# Designing a minibinder for a nuclease A inhibitor family protein

The target is a nuclease A inhibitor family protein from Xanthocytophaga, possibly a single domain of it.

Target sequence: MNTGENSENSLKQVLLQAAEDLYYPSESDEPFAYFEWDFNGTKPLNEIDVKRFAQQTRQTPVEIQSVDDFFKRVTEVKEWYHEEEIKLVDKFKILKEKIISNLSNVQVYKLGRKEIEAYIVGKTPTGKWAGLSTKLTET

The 84-residue starting binder: SMKEKILAEMKSDLEEILAILDKLRANDPKDPLAKKYRRLYFKFKATYYDDLENGATEEEMKSALGRLQALKKQVEAHEKKVLN

Here is the predicted structure of the unmutated complex.
């Protein structure tokens, strides 16, 4: 009854610790939040399911992005980077590693325009869909 | 050159502001205004260096320096208020 609950509580703890005080670059300053969707894993996750769980309408625009592409921007080192920027890159590398090592089939769903809800979602070992979300403001 | 003078002044101001932000964080890691200024500082720094990579003009660099000096003034005012 509660065996999957302990594994998913450990997952939440691991992901939130790795995301602590990290902010994905955008005009907004929104932290990462953990989510878990109580979704039967017998079928693949699709855009309609994501919009439903995110409480969005069917007409909400969606962009799907690989986890590699989503993290590319925050894990690249530029020539002008100083110590603080390099520390931040290292933190985002650790976060990406924790996501990929604890979840399978990871994709990023970006819902909306200008004010975007980004869902980094993957499959847990127990067959549920979970991950981290954040809110981005893009102009 | 004028661009070299602006770059030197920008670098100096960036270093001074960061030193103050580090003092503020050491004094109170939860200070919301200090945290806001720290985020603004790094957003500004990233935008400025991106603009330089894309061939920022002297006028654009002067404008950026003015905006940084405005932020510096705000950060110094907060430092005086909470550390004085």
């Amino acid at each position: 009854m509660n065996t999957g609950e302990n594994s998913e509580n450990s997952l939440k703890q691991v992901l939130l610790q790795a995301a602590e005080d990290l902010y994905y670059p955008s005009e907004s300053d929104e932290p990462f939040a953990y989510f878990e969707w109580d979704f039967n894993g017998t079928k693949p996750l699709n855009e309609i399911d994501v919009k439903r769980f995110a409480q969005q309408t069917r007409q909400t625009p969606v962009e799907i992005q690989s986890v590699d592409d989503f993290f590319k921007r925050v894990t690249e080192v530029k020539e002008w980077y100083h110590e603080e920027e390099i520390k931040l890159v290292d933190k985002f590398k650790i976060l990406k590693e924790k996501i990929i090592s604890n979840l399978s089939n990871v994709q990023v769903y970006k819902l909306g325009r200008k004010e975007i809800e980004a869902y980094i979602v993957g499959k847990t070992p127990t067959g549920k869909w979970a991950g981290l979300s954040t809110k981005l403001t893009e102009t | 050159s004028m661009k070299e003078k602006i770059l030197a002044e920008m670098k100096s101001d960036l270093e001074e502001i960061l030193a103050i932000l580090d003092k503020l964080r050491a004094n109170d890691p939860k200070d919301p205004l200090a945290k806001k200024y720290r985020r603004l500082y790094f957003k500004f720094k990233a935008t400025y260096y991106d603009d330089l990579e894309n061939g920022a003009t002297e006028e654009e660099m002067k404008s950026a320096l003015g905006r940084l000096q405005a932020l510096k003034k705000q950060v110094e005012a907060h430092e005086k208020k909470v550390l004085n």

The target's site includes an acidic loop running from Tyr23 to Asp29, the loop residues Trp80 and His82, and the helical Glu84 and Glu85. The binder initially faces it mainly with helix 2. All structures and effects on binding here are computed, not measured.

Each round mutates the working design, the best binder so far. Mutations always refer to the binder.

## Round 1: K43R and E53R

In helix 2, Lys43 hydrogen-bonds to the target's backbone at Ser26 and Glu27 and forms a salt bridge with Asp29. Glu53 grazes the target's Lys78 and Trp80. Do K43R and E53R weaken predicted binding?

Result: Yes, it is predicted to be weaker. The variant has no reliable placement on the target. Adding positive charge near an acidic site is evidently not enough, though neither mutation can be blamed individually.

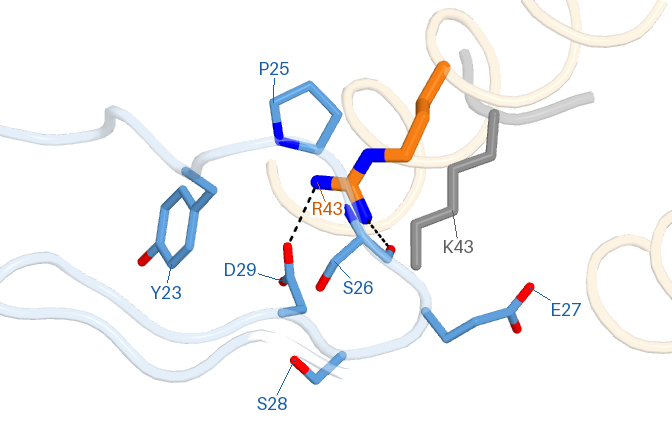
K43R beside target Tyr23 and Pro25 through Asp29, with the old side chain gray, the new one orange and target residues blue. In every panel, a dashed line is a polar contact in that particular model; only those that persist from model to model count as bonds in the text.

## Round 2: R38H and K43E

Arg38, in helix 2, forms a salt bridge with the target's Glu84, while Lys43 holds the acidic loop. Is R38H with K43E a predicted upgrade?

Result: No, a predicted downgrade, with uncertain docking. Histidine is shorter than arginine and mostly neutral, and glutamate could repel the target's Asp29, so both salt bridges are probably lost.

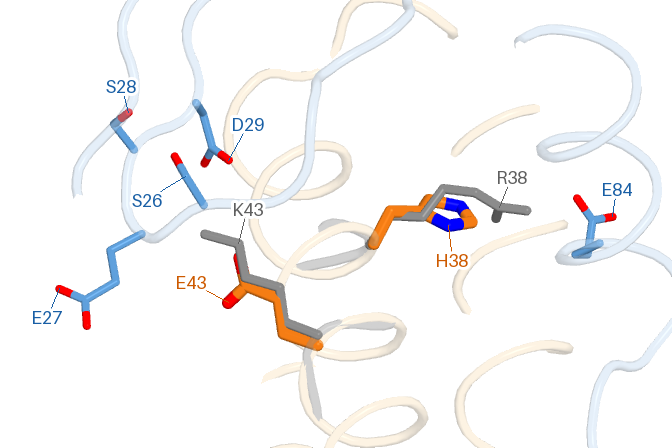
R38H and K43E with target Ser26 through Asp29 and Glu84.

## Round 3: R25M and Y49R

Arg25, in helix 1, only brushes the target's Glu84. Tyr49, in helix 2, rests against its Trp80. I need predicted binding at least as good as the working design's. Does R25M with Y49R clear that bar?

Result: No, it is predicted to fall short, and no dependable binding mode emerges. Losing either the ring beside Trp80 or the positive charge near Glu84 could be responsible.

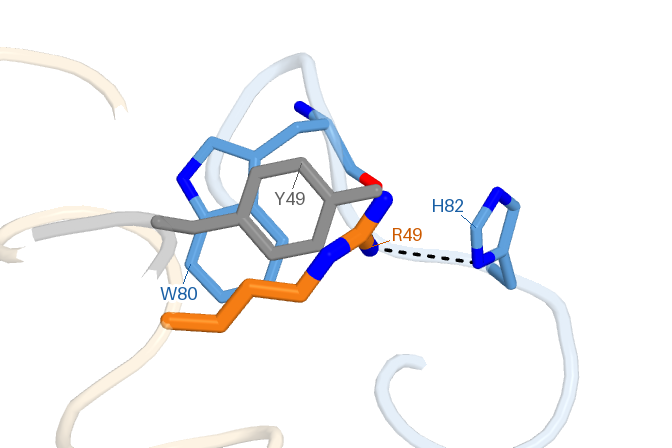
Y49R with target Trp80 and His82.

## Round 4: R39N

Arg39, in helix 2, makes a salt bridge with the target's Asp29. Does R39N make the binder weaker in the prediction?

Result: Yes, weaker, and its modelled position is uncertain. Short, neutral asparagine cannot form that bridge, which suggests that arginine's charge and reach help anchor the helix.

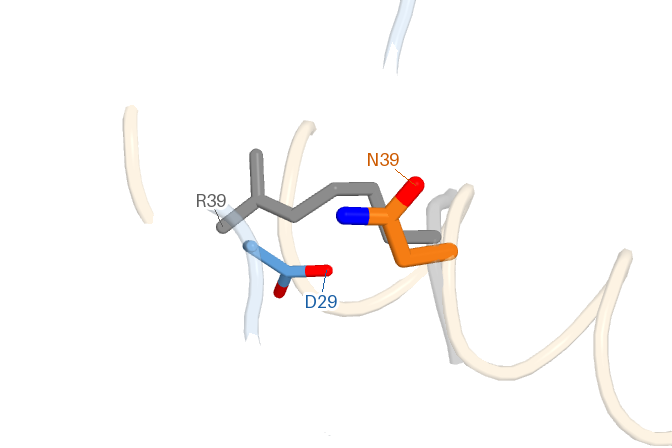
R39N with target Asp29.

## Round 5: R38K and K45H

Arg38 pairs with the target's Glu84. Lys45, also in helix 2, lies against the target's Trp80, hydrogen-bonds to His82 and forms a salt bridge with Glu85. Is R38K with K45H an expected upgrade?

Result: No, an expected downgrade, without a trustworthy pose. Lysine keeps arginine's charge but lacks its broad hydrogen-bonding tip, while histidine lacks lysine's flexible reach. Either difference might matter.

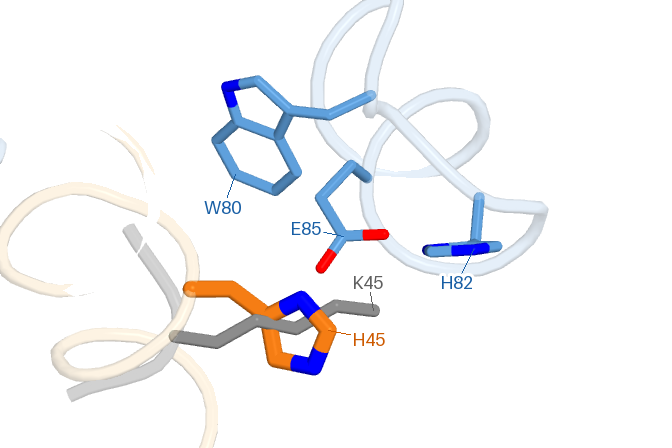
K45H with target Trp80, His82 and Glu85.

## Round 6: R39Q and Y49V

Arg39 pairs with the target's Asp29, and Tyr49 leans on its Trp80. Is the variant with R39Q and Y49V predicted to at least match the working design?

Result: No, it falls short in the prediction and cannot be placed with confidence. Glutamine removes the charge, as asparagine does, and valine removes the ring, so two anchors may be weakened together.

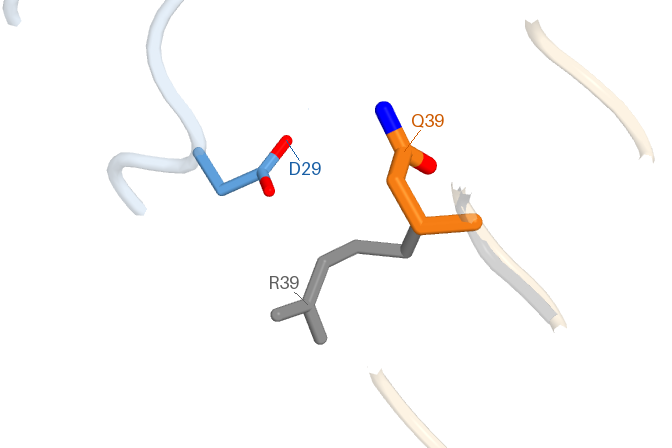
R39Q with target Asp29.

## Round 7: Y49H

Tyr49 presents its ring to the target's Trp80. Does Y49H weaken predicted binding?

Result: No, it is predicted to be stronger, and Y49H enters the working design. His49 keeps the Trp80 contact. Binder Arg25 gains a salt bridge to Glu84, while Lys43 loses its bridge to Asp29 and Asp50 its bridge to the target's Lys78. The smaller ring may let the helix settle differently.

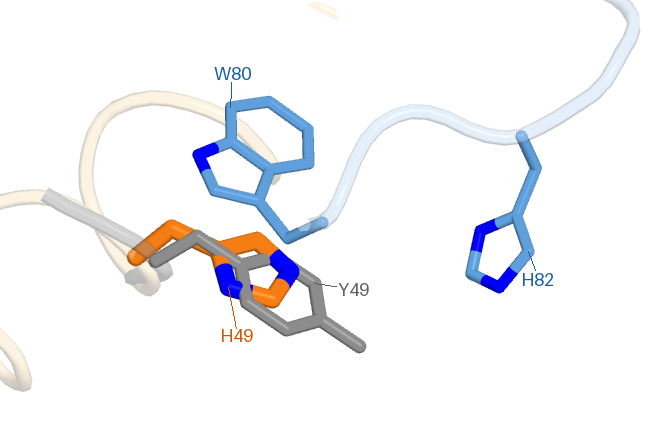
Y49H with target Trp80 and His82.

## Round 8: H49V

His49 now sits against the target's Trp80. Is H49V a predicted upgrade?

Result: No, a large predicted downgrade, leaving the docking unresolved. Valine is short, branched and less comfortable in a helix. Tryptophan's flat face appears to prefer a ring here.

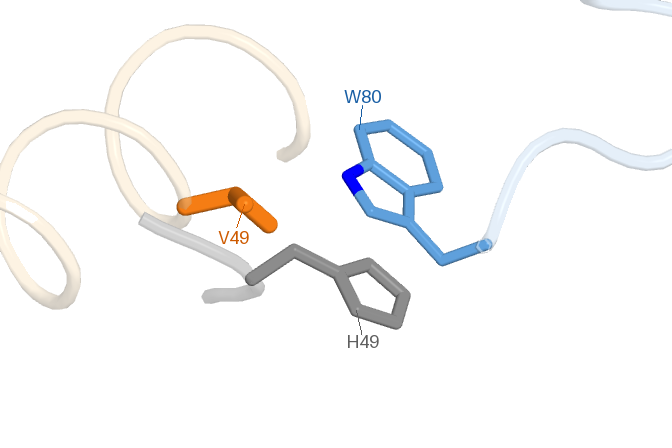
H49V with target Trp80.

## Round 9: K43V

Lys43 still hydrogen-bonds to the backbone of the target's Ser26. I need a binder predicted to be no worse than the working design. Does K43V qualify?

Result: No, it is predicted to fall far short, with no convincing pose. Valine's side chain cannot make that hydrogen bond, and in this sequence nothing seems to compensate.

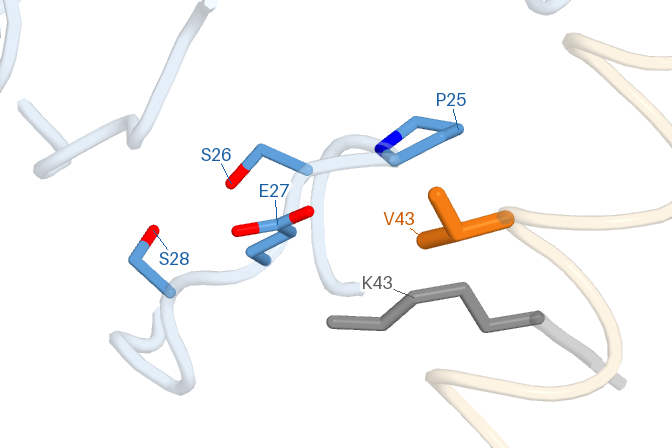
K43V with target Pro25 through Ser28.

## Round 10: K43V and L83I

Lys43 donates its hydrogen bond to the target's Ser26, while Leu83, in helix 3, has no lasting target contact. Do K43V and L83I together weaken predicted binding?

Result: No, it is predicted to be much stronger, and both mutations join the working design. Val43 nestles against the target's Pro25 and Ser26, a reasonable fit for a small nonpolar group. Binder Leu40, Phe44 and Arg67 now meet Glu27, although Lys45 loses its hydrogen bond to His82.

Ile83 has no steady target contact, yet it is the only difference from round 9. It may adjust the binder's own packing, but the contacts do not explain this, and L83I is untested alone.

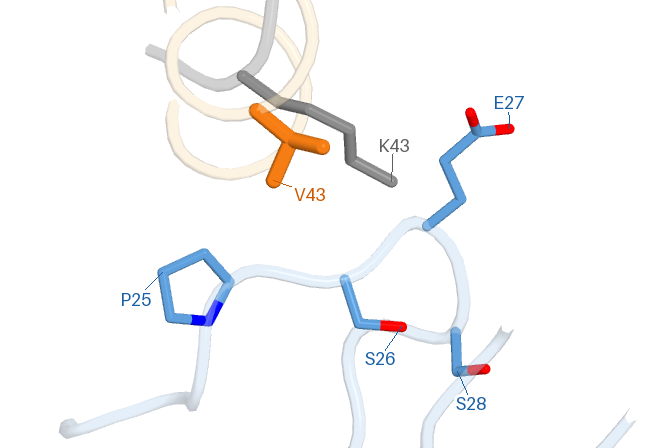
K43V with target Pro25 through Ser28.

## Round 11: L40E and F44T

Leu40 and Phe44, in helix 2, both press against the target's Glu27. Is L40E with F44T an upgrade in the prediction?

Result: No, a large predicted downgrade. Neither new residue holds onto the target. Binder Arg67 loses its Glu27 contact and salt bridge, and Val43 leaves Ser26, despite a new bridge from Lys35 to the target's Asp21. Glu27 probably favors bulky nonpolar neighbors over an acid and a small polar group.

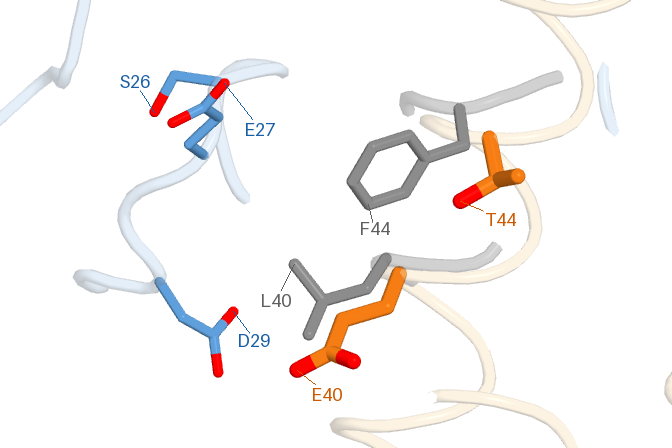
L40E and F44T with target Ser26, Glu27 and Asp29.

## Round 12: E9K and D13T

Glu9 and Asp13, in helix 1, make no persistent target contact. Is E9K with D13T expected to do at least as well as the working design?

Result: No, it is expected to fall far short. Neither new residue engages the target, but the binder shifts. Its Leu7, Lys11 and Leu14 meet Trp80, while Ala46 leaves Trp80, Phe42 leaves Glu84 and Phe44 leaves Glu27. Removing negative charge from helix 1 might favor this other orientation.

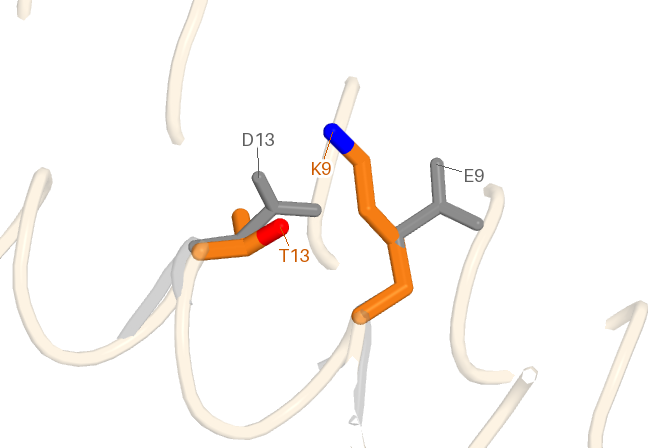
E9K and D13T, with no target residue close enough to draw.

## Round 13: D13T and K35Q

Neither Asp13 nor helix 2's Lys35 steadily touches the target. Do D13T and K35Q make this a weaker binder in the prediction?

Result: Yes, a much weaker one is predicted. Both positions remain out of contact, yet helix 1 again moves onto Trp80, displacing Ala46, and Phe44 and Arg67 release Glu27. Rounds 12 and 13 share D13T, but neither isolates it.

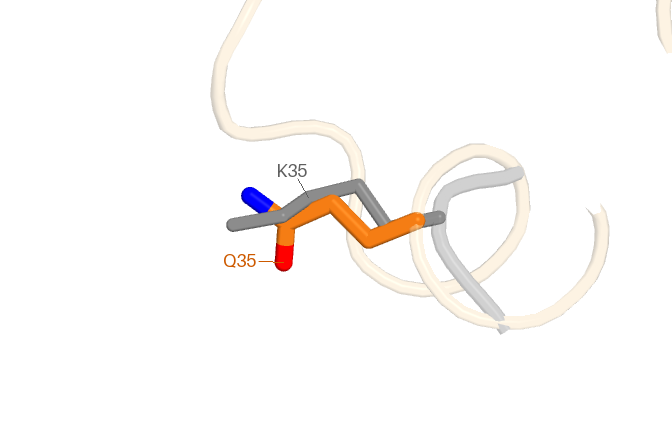
K35Q, with no target residue within drawing range.

## Round 14: L52I

Leu52, in helix 2, has no regular contact with the target. Is L52I a predicted upgrade?

Result: No, a large predicted downgrade. Ile52 makes no steady contact either, but the binder moves. Phe42 trades the target's Glu84 for Pro25, Tyr81 and Leu88, and Leu40 and Phe44 lose Glu27. Isoleucine's branching near the backbone may disturb the helix or its packing.

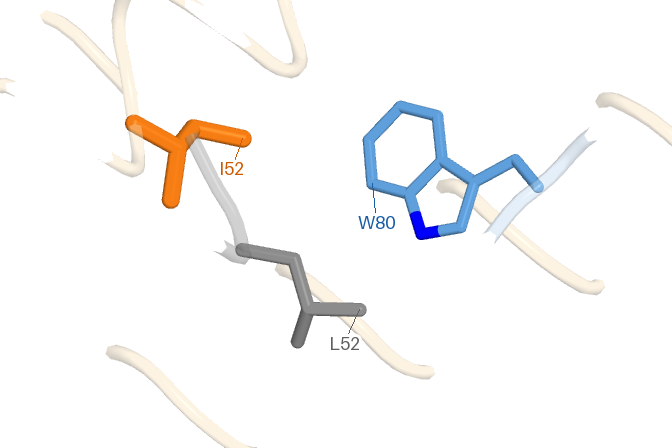
L52I with target Trp80.

## Round 15: G66E

Gly66, in helix 3, has no stable target contact, though its neighbor Arg67 holds Glu27. Does G66E meet the working design's standard of predicted binding?

Result: No, it is predicted to fall well below it. Glu66 finds no partner, and the binder repositions, bringing Leu14 to Trp80 and Leu18 to His82 while Phe42, Phe44 and Ala46 lose earlier contacts. Added bulk or negative charge near the acidic loop could be the cause.

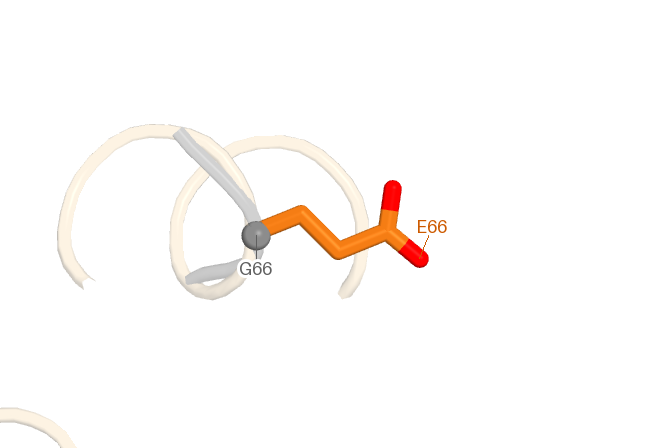
G66E, with no target residue near enough to show.

## Round 16: D13T and D51F

Asp13 and helix 2's Asp51 both lack steady target contacts. Do D13T and D51F weaken predicted binding?

Result: No, predicted binding is about unchanged, and the working design stays. Neither replacement engages the target, though binder Glu53 gains a salt bridge to Lys78. D13T is therefore tolerable in some settings, so the earlier losses cannot simply be assigned to it.

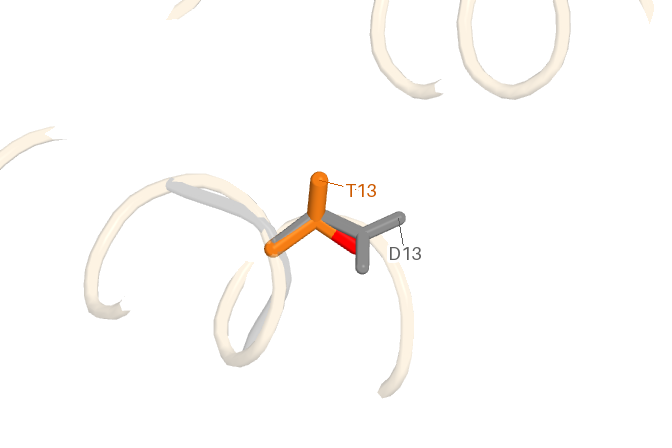
D13T, with no target residue close enough to appear.

## Round 17: K45E

Lys45 lies along the target's Trp80 and forms a salt bridge with Glu85. Is K45E a predicted upgrade?

Result: No, more of a sidegrade in the prediction, and it is not kept. Glu45 retains the Trp80 contact and hydrogen-bonds to His82, but sits near the like-charged Glu85. Binder Phe42 gains Leu88 and Arg67 loses Thr139. The new contacts may offset the repulsion, and the salt bridge appears dispensable.

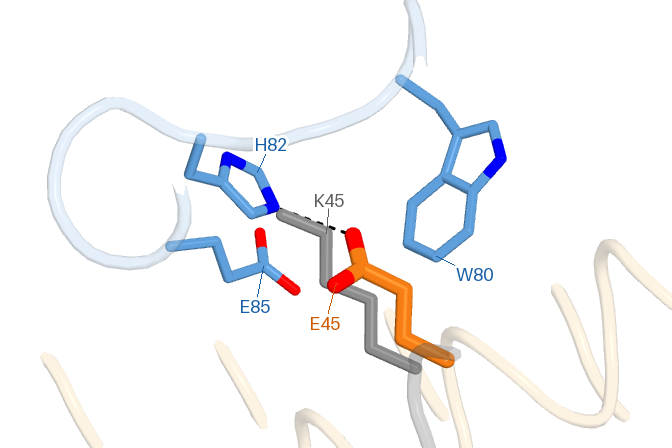
K45E with target Trp80, His82 and Glu85.

## Round 18: T57S and K81E

Thr57, in a loop, and Lys81, in helix 3, have no consistent target contacts. I need predicted binding that at least equals the working design's. Does T57S with K81E deliver it?

Result: No, it is predicted to fall far short. Both new residues stay out of contact, but the pose changes. Binder Leu14 and Leu18 reach Trp80 and His82, Phe42 leaves Glu84, and Leu40 and Phe44 leave Glu27. The contacts do not reveal why.

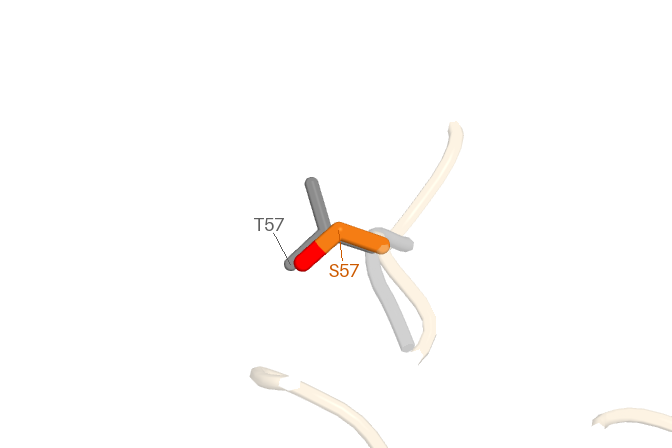
T57S, with no target residue close enough to draw.

## The best design

The best design comes from round 10 and carries K43V, Y49H and L83I. Its modelled interface is confident, and its predicted binding is far better than the starting binder's.

Final sequence: SMKEKILAEMKSDLEEILAILDKLRANDPKDPLAKKYRRLYFVFKATYHDDLENGATEEEMKSALGRLQALKKQVEAHEKKVIN

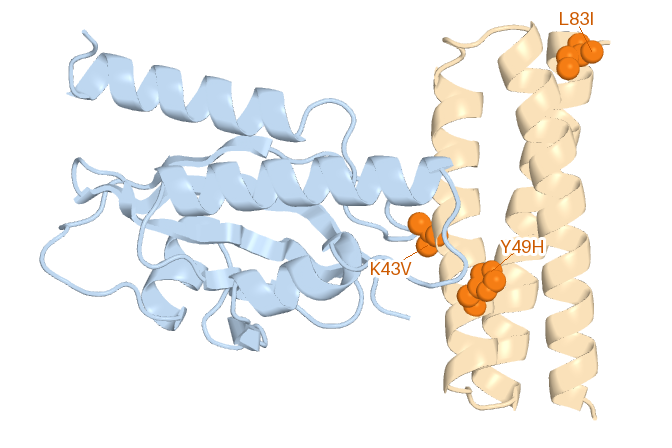
The whole final complex, with the target pale blue, the binder pale orange and side chains that differ from the start as orange spheres.

## What this target wants

The predictions favor long, positive side chains facing the target's acids: binder Arg39 at Asp29, Arg25 and Arg38 at Glu84, and Arg67 at Glu27. Of these, only Arg39 is tested alone.

They also favor close packing. The binder's bulky Leu40 and Phe44 meet Glu27, Phe42 covers Glu84 and Glu85, and Val43 fits Pro25 and Ser26, though valine helps only alongside Ile83. At the target's Trp80, position 49 does best with a ring, histidine ahead of tyrosine, supported by small Ala46 and either lysine or glutamate at 45.

The predictions argue against neutralizing position 39, putting valine at 49, or making 40 and 44 polar together. They also warn against assuming that noncontacting positions are free to change: L52I and G66E each shift the modelled binder, and every shifted pose here costs the contact between Phe44 and the target's Glu27.